# Mutating a minibinder against bacterial ribonuclease H

The surface that this binder covers on bacterial ribonuclease H is made of helices, strands and loops. It is rich in arginine, with acidic residues, asparagines and several aromatic side chains mixed in. The enzyme cleaves the RNA strand of RNA–DNA hybrids, and the binder is a helical miniprotein of 63 residues.

Target sequence: MLVFTDGGSIDNPGPGGYGAVILKGDDRIEISGGFRRTTNNRMELMGCIAALSRIEPPGQRVLVRTDSRYVVDGITKGWAARWRRNGWMRNAEEPAENSDLWEKLLDLVERHDVRFEWIRGHAGHAENERCDALARAEAAKRNLPPDPGYEEKRGQRPHRP

Starting binder sequence: MKVRDMTTEQIVAYMDKVDDDDEIFDFISELIGEAEENPEKGRLLALGVKTNPLIRKAYESLQ

Computed backbone of the complex, before any changes:
Amino acid sequence: MLVFTDGGSIDNPGPGGYGAVILKGDDRIEISGGFRRTTNNRMELMGCIAALSRIEPPGQRVLVRTDSRYVVDGITKGWAARWRRNGWMRNAEEPAENSDLWEKLLDLVERHDVRFEWIRGHAGHAENERCDALARAEAAKRNLPPDPGYEEKRGQRPHRP
Amino acid sequence: MKVRDMTTEQIVAYMDKVDDDDEIFDFISELIGEAEENPEKGRLLALGVKTNPLIRKAYESLQ
Repeated sequence: MLVFTDGGSIDNPGPGGYGAVILKGDDRIEISGGFRRTTNNRMELMGCIAALSRIEPPGQRVLVRTDSRYVVDGITKGWAARWRRNGWMRNAEEPAENSDLWEKLLDLVERHDVRFEWIRGHAGHAENERCDALARAEAAKRNLPPDPGYEEKRGQRPHRP
Repeated sequence: MKVRDMTTEQIVAYMDKVDDDDEIFDFISELIGEAEENPEKGRLLALGVKTNPLIRKAYESLQ
């Protein structure tokens, strides 16, 4: 299966959306969603999560194409795997960012045989352009739901004097 | 705005303004990959690591 994903926010943070296109033979599935306050990187991760969550049964061969260096580096440079191994800490004192989404993504990657390929954005990849359009359309909607992993983390952290 | 769409001037302005460790980490996570494709962004990353302790900490946590 071939998967294209894209995501972003209007501001960073701000209203955001993701889009994904799944190609399986002649079949095509489009997926999108949005949140009232999120980040570019969270929406890039969500595009991958949403697409991979739709793929059944387990053990499918999947190529994910994205223009996100953050997503590709997080997988291929081993950042996400290292953070998970270290209890989701980026160092001795500070947590990794977006660990809620990285945990979901790693579980889905392990459920299938998934490879990530970086593609240059805005370079004539029609399916990437469609994902961008889906993401932008979602971000522009009214009454978007909260991104609970972003807003709960920011709103529930205890202040320390 | 994604780091790939930022000008060098916008990156410099962001690096001078940002003071939140989590925002810096998220930004540097994106900039590392962009720097591999853009020599000017590579120079800005190297300069930030050399001169800014918060940027250096974020960069080192990703190595």

All structures and effects on binding here come from computer modelling, not from measurement. Each variant is built on the running best, initially the starting binder, and compared with it. Mutations always refer to the binder.

## 1. R4Y, F25Q, S29I

Binder R4, in the N-terminal loop, forms a salt bridge with target D67. In helix 2, F25 lies against target W83, R90 and E97, and S29 against target Y70.

The variant is predicted to weaken binding sharply and is dropped. Y4 hydrogen-bonds to target D67 and G121, Q25 keeps only R90, and I29 adds W79. Binder K2 trades its contacts with target D6, G7 and N40 for a salt bridge to D67, while binder E34 picks up R69 and R120. Displacement of the N-terminal loop may outweigh the gains, though no single mutation can be blamed.

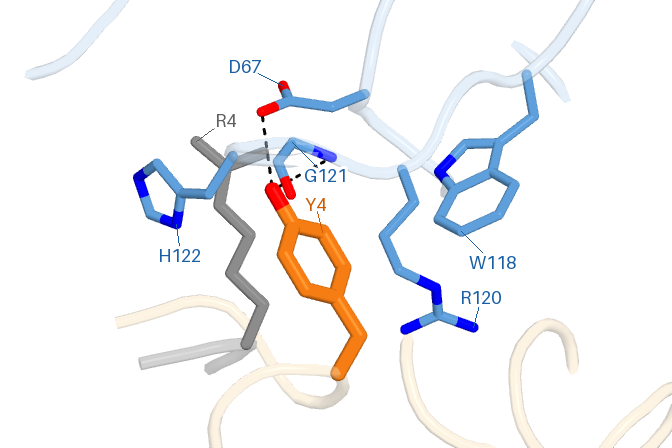
R4Y with target D67, W118, R120, G121 and H122; in close-ups the old side chain is gray, the new one orange and the target's residues blue. Only one of the repeated predictions is pictured each time, with dashes for its possible hydrogen bonds; the text goes by what most predictions agree on, which may be fewer bonds.

## 2. F25V, S29D, S61A

Binder F25 and S29 again change, along with S61 in helix 4, which touches target R90 and bonds to R82 through the backbone.

Predicted binding weakens greatly, and the starting binder stays. The model cannot place the variant reliably, so its contacts are unknown. One possible cost is burying a charged aspartate against target Y70.

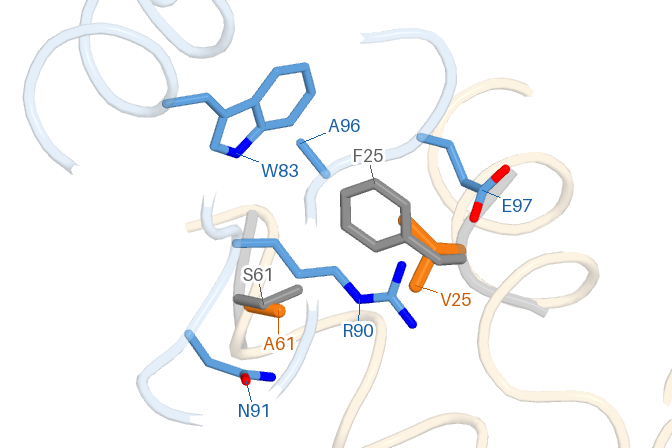
F25V and S61A, laid onto the earlier design's pose, with target W83, R90, N91, A96 and E97.

## 3. E30D, E37K, S61M, L62K

Binder E30 grazes target N41, while E37 forms salt bridges with target R69 and R120 and rests on W118. Next to binder S61 and its contacts with target R82 and R90, L62 nestles against target W79 and W83.

These mutations are predicted to weaken binding severely and are discarded. No dependable complex emerges. Plausibly, K37 is repelled by the two arginines and K62 replaces a hydrophobic contact with a charge.

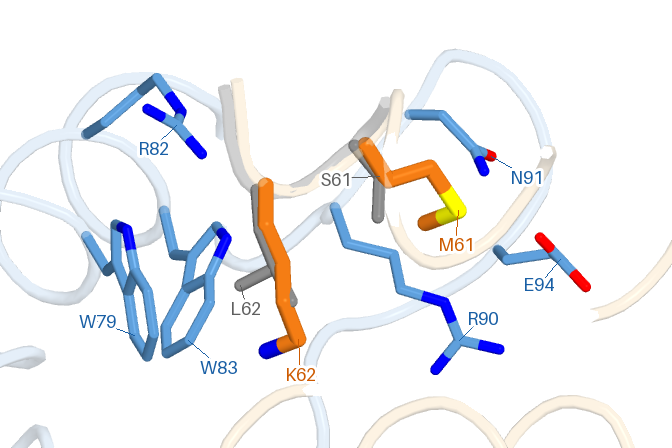
S61M and L62K, laid onto the earlier design's pose, with target W79, R82, W83, R90, N91 and E94.

## 4. D22G

Binder D22, early in helix 2, forms salt bridges with target R90, R154 and R157. It also presses against the like-charged target E97.

Predicted binding is essentially unchanged, so D22 is retained. G22 only brushes target R90, E97 and R154. Relief of repulsion may offset the lost salt bridges, or these exposed charge pairs may contribute little.

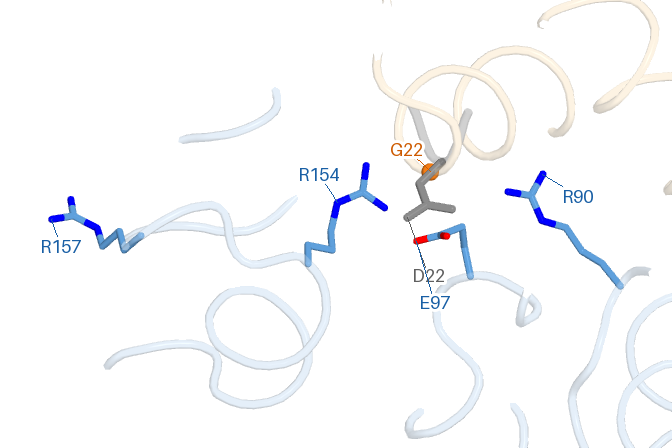
D22G with target R90, E97, R154 and R157.

## 5. D26N, E37D, L62F

Binder D26, in helix 2, hydrogen-bonds to target N41 and N98. Binder E37 spans target R69 and R120, and L62 sits on target W79 and W83.

Although each mutation is chemically modest, together they are predicted to weaken binding drastically, and none is kept. The binding arrangement becomes uncertain. The change in hydrogen bonding at 26, the shorter reach at 37 and the added bulk at 62 could each contribute.

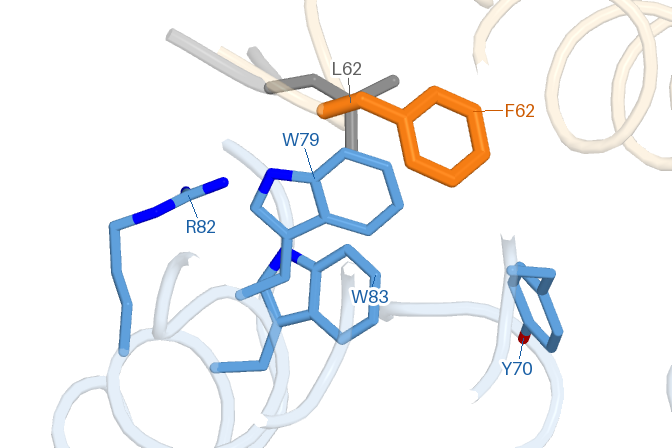
L62F with target Y70, W79, R82 and W83.

## 6. F25W

The ring of binder F25, which contacts target W83, R90 and E97, becomes a larger indole.

The model predicts weaker binding, and the mutation is set aside. W25 keeps all three partners and adds target A96. However, binder D21 and S61 lose contacts with target R90, and binder G33 loses its backbone hydrogen bond to R69. The indole probably crowds the site and shifts its neighbours.

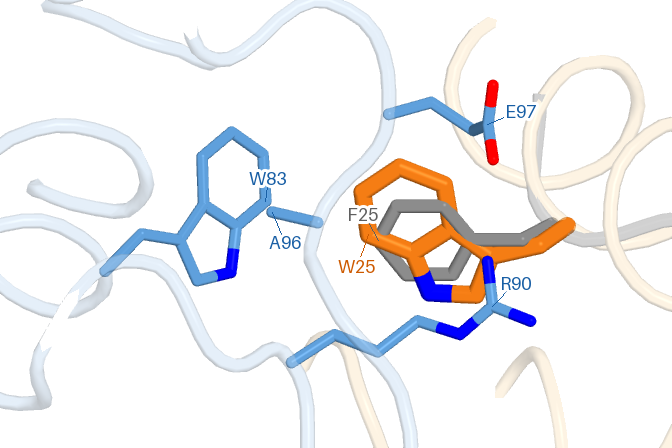
F25W with target W83, R90, A96 and E97.

## 7. E36D

Binder E36, late in helix 2, forms salt bridges with target R69 and K77, close to the acidic D73.

Shortening it is predicted to weaken binding, so E36 stays. D36 keeps both salt bridges, but the backbone bond from binder G33 to target R69 disappears. Glutamate's extra methylene may let the charges pair with less strain, though the contacts explain the loss only partly.

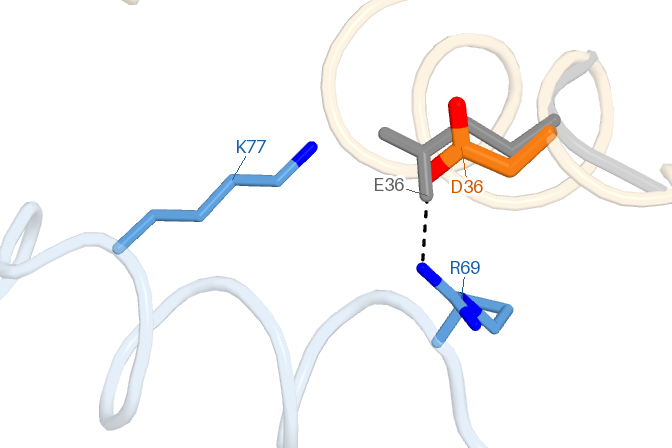
E36D with target R69 and K77.

## 8. K2L, I32M, K57A

Binder K2 forms salt bridges with target D6 and E44, bonds to the G7 backbone and touches N40. Binder I32, in helix 2, leans on target W79, and K57, in helix 4, pairs with target E94.

A large weakening of binding is predicted, with no trustworthy placement, and the variant is dropped. Leucine cannot replace an ammonium group between two acids, which makes K2L a likely but unisolated cause.

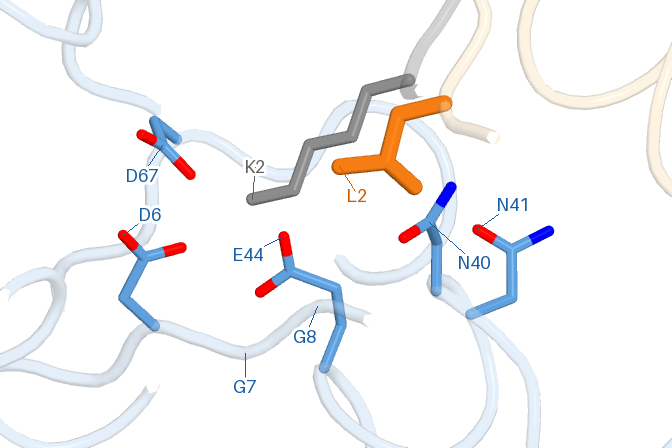
K2L, laid onto the earlier design's pose, with target D6, G7, G8, N40, N41, E44 and D67.

## 9. R4K, D19T, F25A, S61D

Binder R4 pairs with target D67, and D19, in the loop before helix 2, has no lasting partner. Binder F25 covers target W83, R90 and E97, while S61 meets target R82 and R90.

This combination is predicted to strengthen binding and becomes the running best. K4 preserves the salt bridge, T19 remains free, and A25 touches only target R90. D61 keeps the backbone bond to target R82 and adds a hydrogen bond to N91, despite lying near E94. Binder G33 loses its bond to target R69. The new N91 contact or reduced crowding at 25 may help, but the four mutations share the credit.

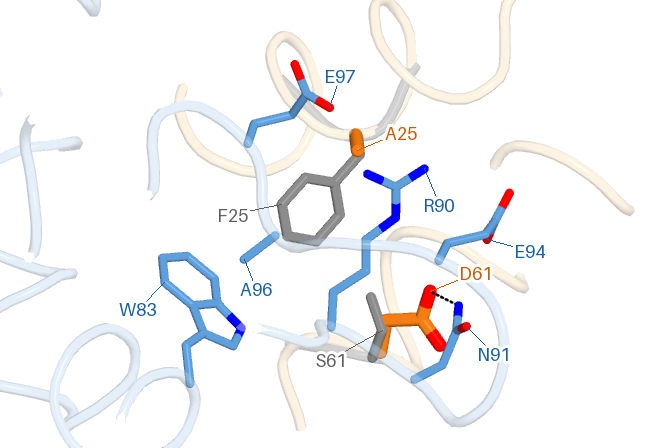
S61D and F25A with target W83, R90, N91, E94, A96 and E97.

## 10. K2A, D21N, D22E, D61G

Binder K2 bridges target D6 and E44. At the start of helix 2, D21 lies near the like-charged target E94, and D22 pairs with target R90, R154 and R157. Binder D61 bonds to target R82 and N91.

Binding is predicted to weaken substantially, leaving variant 9 as the running best. The model settles on no credible complex. Removing the lysine's charge and the side chain at 61 may loosen both ends of the binder at once.

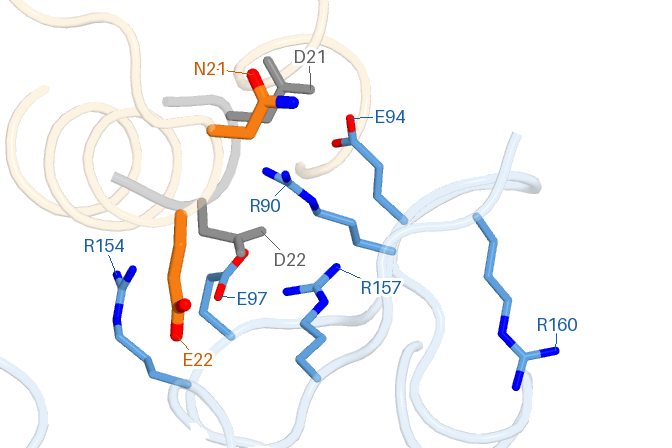
D22E and D21N with target R90, E94, E97, R154, R157 and R160.

## 11. D20S, A25F, D26F

Binder D20, just before helix 2, forms salt bridges with target R154, R157 and R160. Binder A25 touches target R90, and D26 bonds to target N41 and N98.

The prediction is for far weaker binding, without a reliable placement, and the mutations are discarded. The starting binder accommodates F25, so suspicion falls more on the lost charge at 20 or on a phenyl ring at 26, which cannot replace the hydrogen bonds to the asparagines.

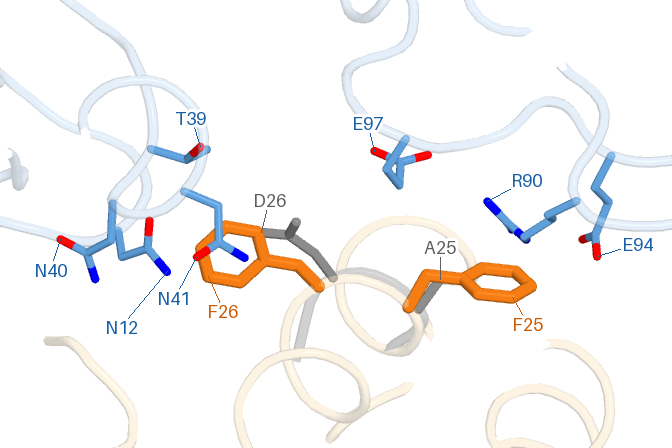
D26F and A25F, laid onto the earlier design's pose, with target N12, T39, N40, N41, R90, E94 and E97.

## 12. D21S

The carboxylate of binder D21 sits close to that of target E94.

Serine here is predicted to strengthen binding, and this variant takes over as the running best. S21 hydrogen-bonds to target R90 and E94. Binder G33 regains its bond to target R69, although binder K57 loses its salt bridge to E94 and binder D22 now lies near that acid. The likely benefit is that a neutral hydroxyl turns a repulsion into a hydrogen bond.

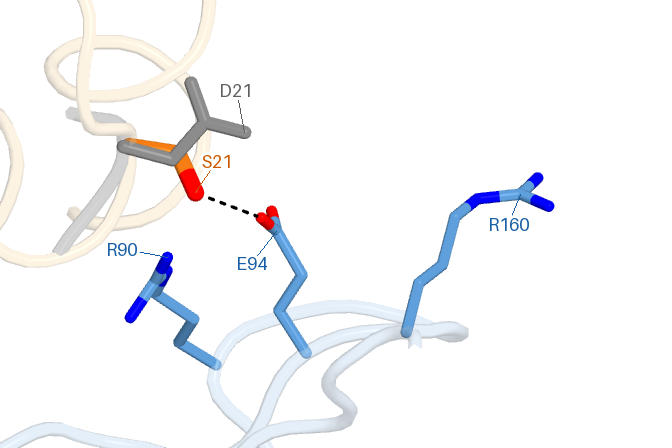
D21S with target R90, E94 and R160.

## 13. K2R, E36D, D61S

Binder K2 pairs with target D6 and E44, E36 pairs with target R69 and K77, and D61 bonds to target R82 and N91.

The three mutations are predicted to weaken binding heavily and are not carried forward. The variant's position on the target is unresolved. E36D is already unfavorable alone, S61 may give up the N91 bond, and arginine's broad guanidinium may fit poorly where lysine sits.

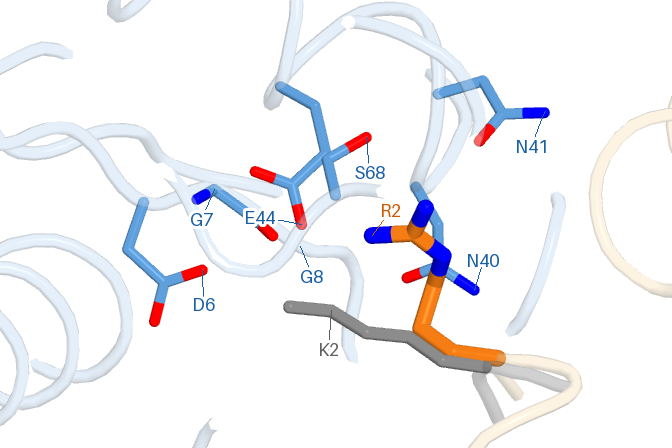
K2R, laid onto the earlier design's pose, with target D6, G7, G8, N40, N41, E44 and S68.

## 14. D26Q, E30P, E37S, L62H

Binder D26 bonds to target N41 and N98, and E30 skims N41. Binder E37 pairs with target R69 and R120, while L62 lies on target W79 and W83.

Predicted binding weakens steeply, no convincing complex forms, and variant 12 remains the running best. Proline probably distorts the middle of helix 2, and the other mutations alter three separate contact sites.

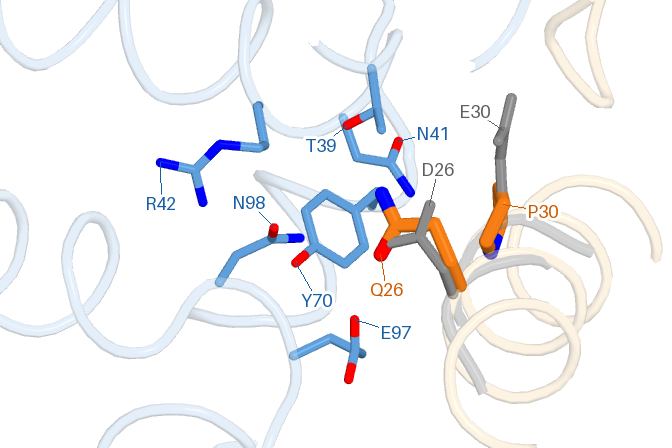
D26Q and E30P, laid onto the earlier design's pose, with target T39, N41, R42, Y70, E97 and N98.

## 15. K4R, D5Y, K57P

Binder K4 pairs with target D67, and its neighbour D5 has only a glancing contact with target H122. Binder K57 now lightly touches target N91 and E94.

This variant is predicted to weaken binding and is left behind. R4 keeps the salt bridge and adds a bond to the D67 backbone, while Y5 packs against and bonds to H122. P57 has no steady partner, and binder L62 loses its backbone bond to target R82. A proline disturbing helix 4 could outweigh the N-terminal gains.

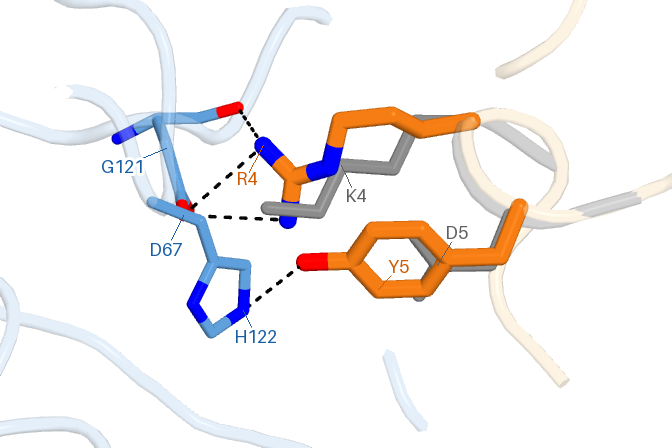
K4R and D5Y with target D67, G121 and H122.

## 16. K4T, D5N, S21D, E37D

Binder K4 and D5 sit by target D67 and H122, respectively. Binder S21 bonds to target R90 and E94, and E37 reaches target R69 and R120.

The model predicts a major weakening of binding and gives no dependable arrangement, so nothing is kept. S21D undoes a favorable mutation. Losing the positive charge at 4 and shortening the acid at 37 may add to the cost.

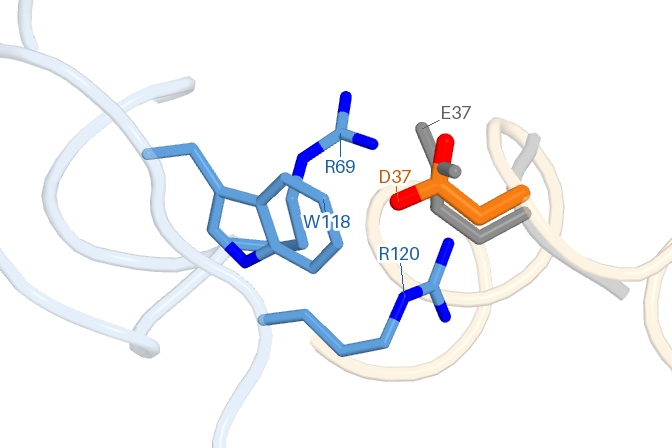
E37D, laid onto the earlier design's pose, with target R69, W118 and R120.

## 17. K4F, S29T, G33N

Binder K4 forms a salt bridge with target D67. Along helix 2, S29 lies against target Y70, and G33 makes a backbone hydrogen bond with target R69.

Binding is predicted to weaken markedly, with the placement in doubt, and the variant is dropped. Helix 2 may run too close to the target for larger side chains at 29 and 33, and phenylalanine cannot supply the salt bridge at 4.

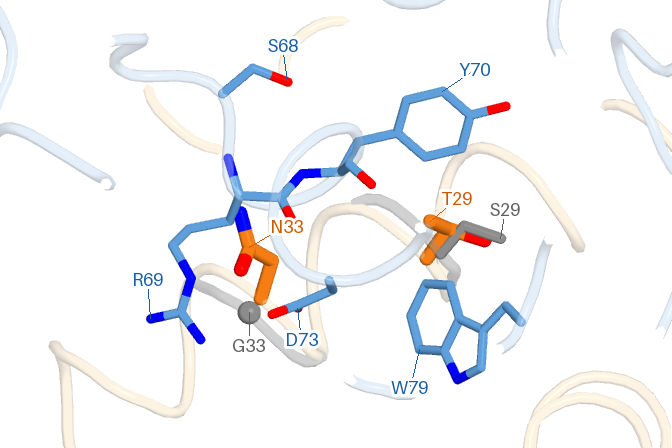
G33N and S29T, laid onto the earlier design's pose, with target S68, R69, Y70, D73 and W79.

## 18. E23V, E30S, L44A

Binder E23, in helix 2, and L44, in helix 3, have no persistent target contacts. Binder E30 just reaches target N41.

Together the mutations are predicted to strengthen binding, giving a new running best. V23 packs against target H159, S30 hydrogen-bonds to target N41, and A44 stays clear of the target. Binder K4 also packs against target D67, and binder D5 bonds to H122. Serine's short hydroxyl may suit N41 better than a long glutamate, but the individual contributions are not separated.

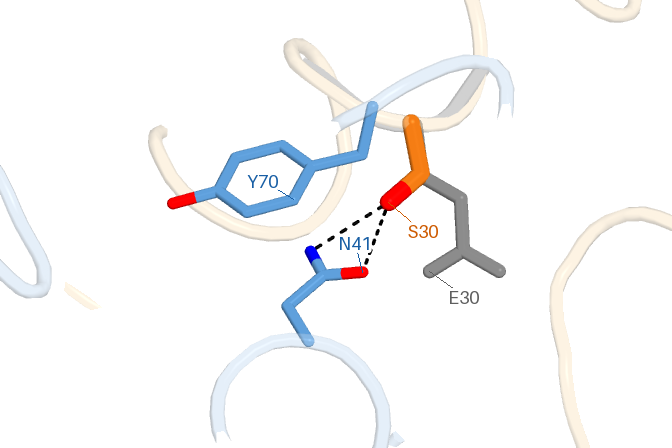
E30S with target N41 and Y70.

## 19. V23H

Binder V23 rests against H159 in the target's C-terminal tail.

Histidine leaves predicted binding about the same, and V23 is kept. H23 gives up H159 and only grazes target R154 and R157, suggesting that the valine contact contributes little.

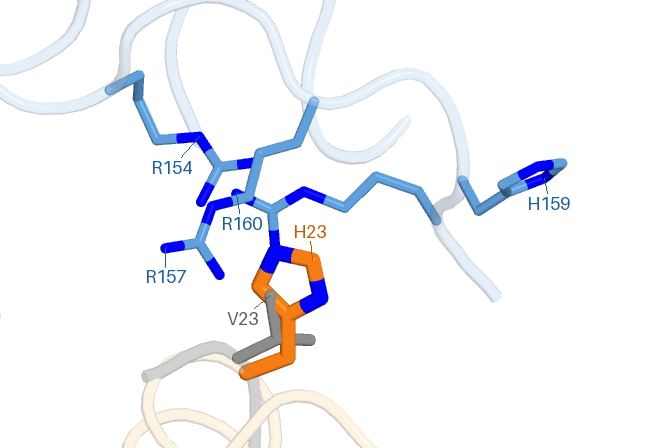
V23H with target R154, R157, H159 and R160.

## The best design

Variant 18 is the best overall. It carries R4K, D19T, D21S, E23V, F25A, E30S, L44A and S61D, and is predicted to bind far more strongly than the starting binder, with a confidently modelled interface.

Final binder sequence: MKVKDMTTEQIVAYMDKVTDSDVIADFISSLIGEAEENPEKGRALALGVKTNPLIRKAYEDLQ

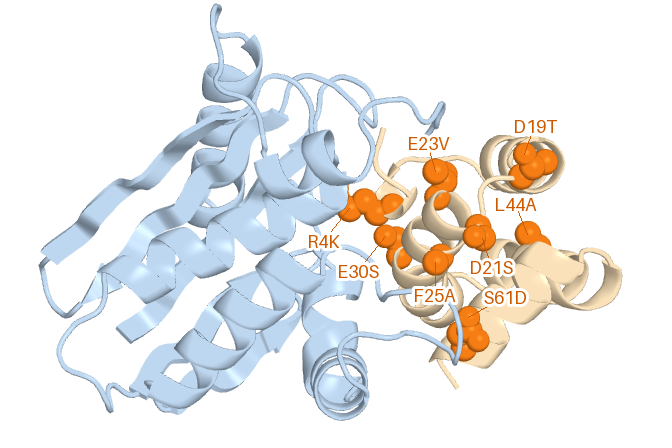
The whole final complex, with the target pale blue, the binder pale orange and the side chains that differ from the start as orange spheres.

## What this target wants from a binder

At the binder's N-terminus, the predictions favor lysine at 2 for target D6 and E44, and a positive charge at 4 for target D67.

Helix 2 carries most of the interface. The favored pattern is serine at 21 for target R90 and E94, aspartate at 26 and serine at 30 for target N41, and small residues at 25, 29 and 33. Glutamates at 36 and 37 reach target R69, K77 and R120. Binder I32 and L62 provide hydrophobic contact with target W79, L62 also covers W83, and D61 bonds to target N91. Positions 22 and 23 appear more forgiving.

Single mutations argue against an acid at 21, tryptophan at 25 and a shortened acid at 36. The other preferences are less certain, since they rest on modelled contacts and grouped mutations. With that caution, the predictions favor avoiding prolines within the helices and leaving positions 2, 26, 37 and 62 unchanged, because every variant that alters one of them has much weaker predicted binding.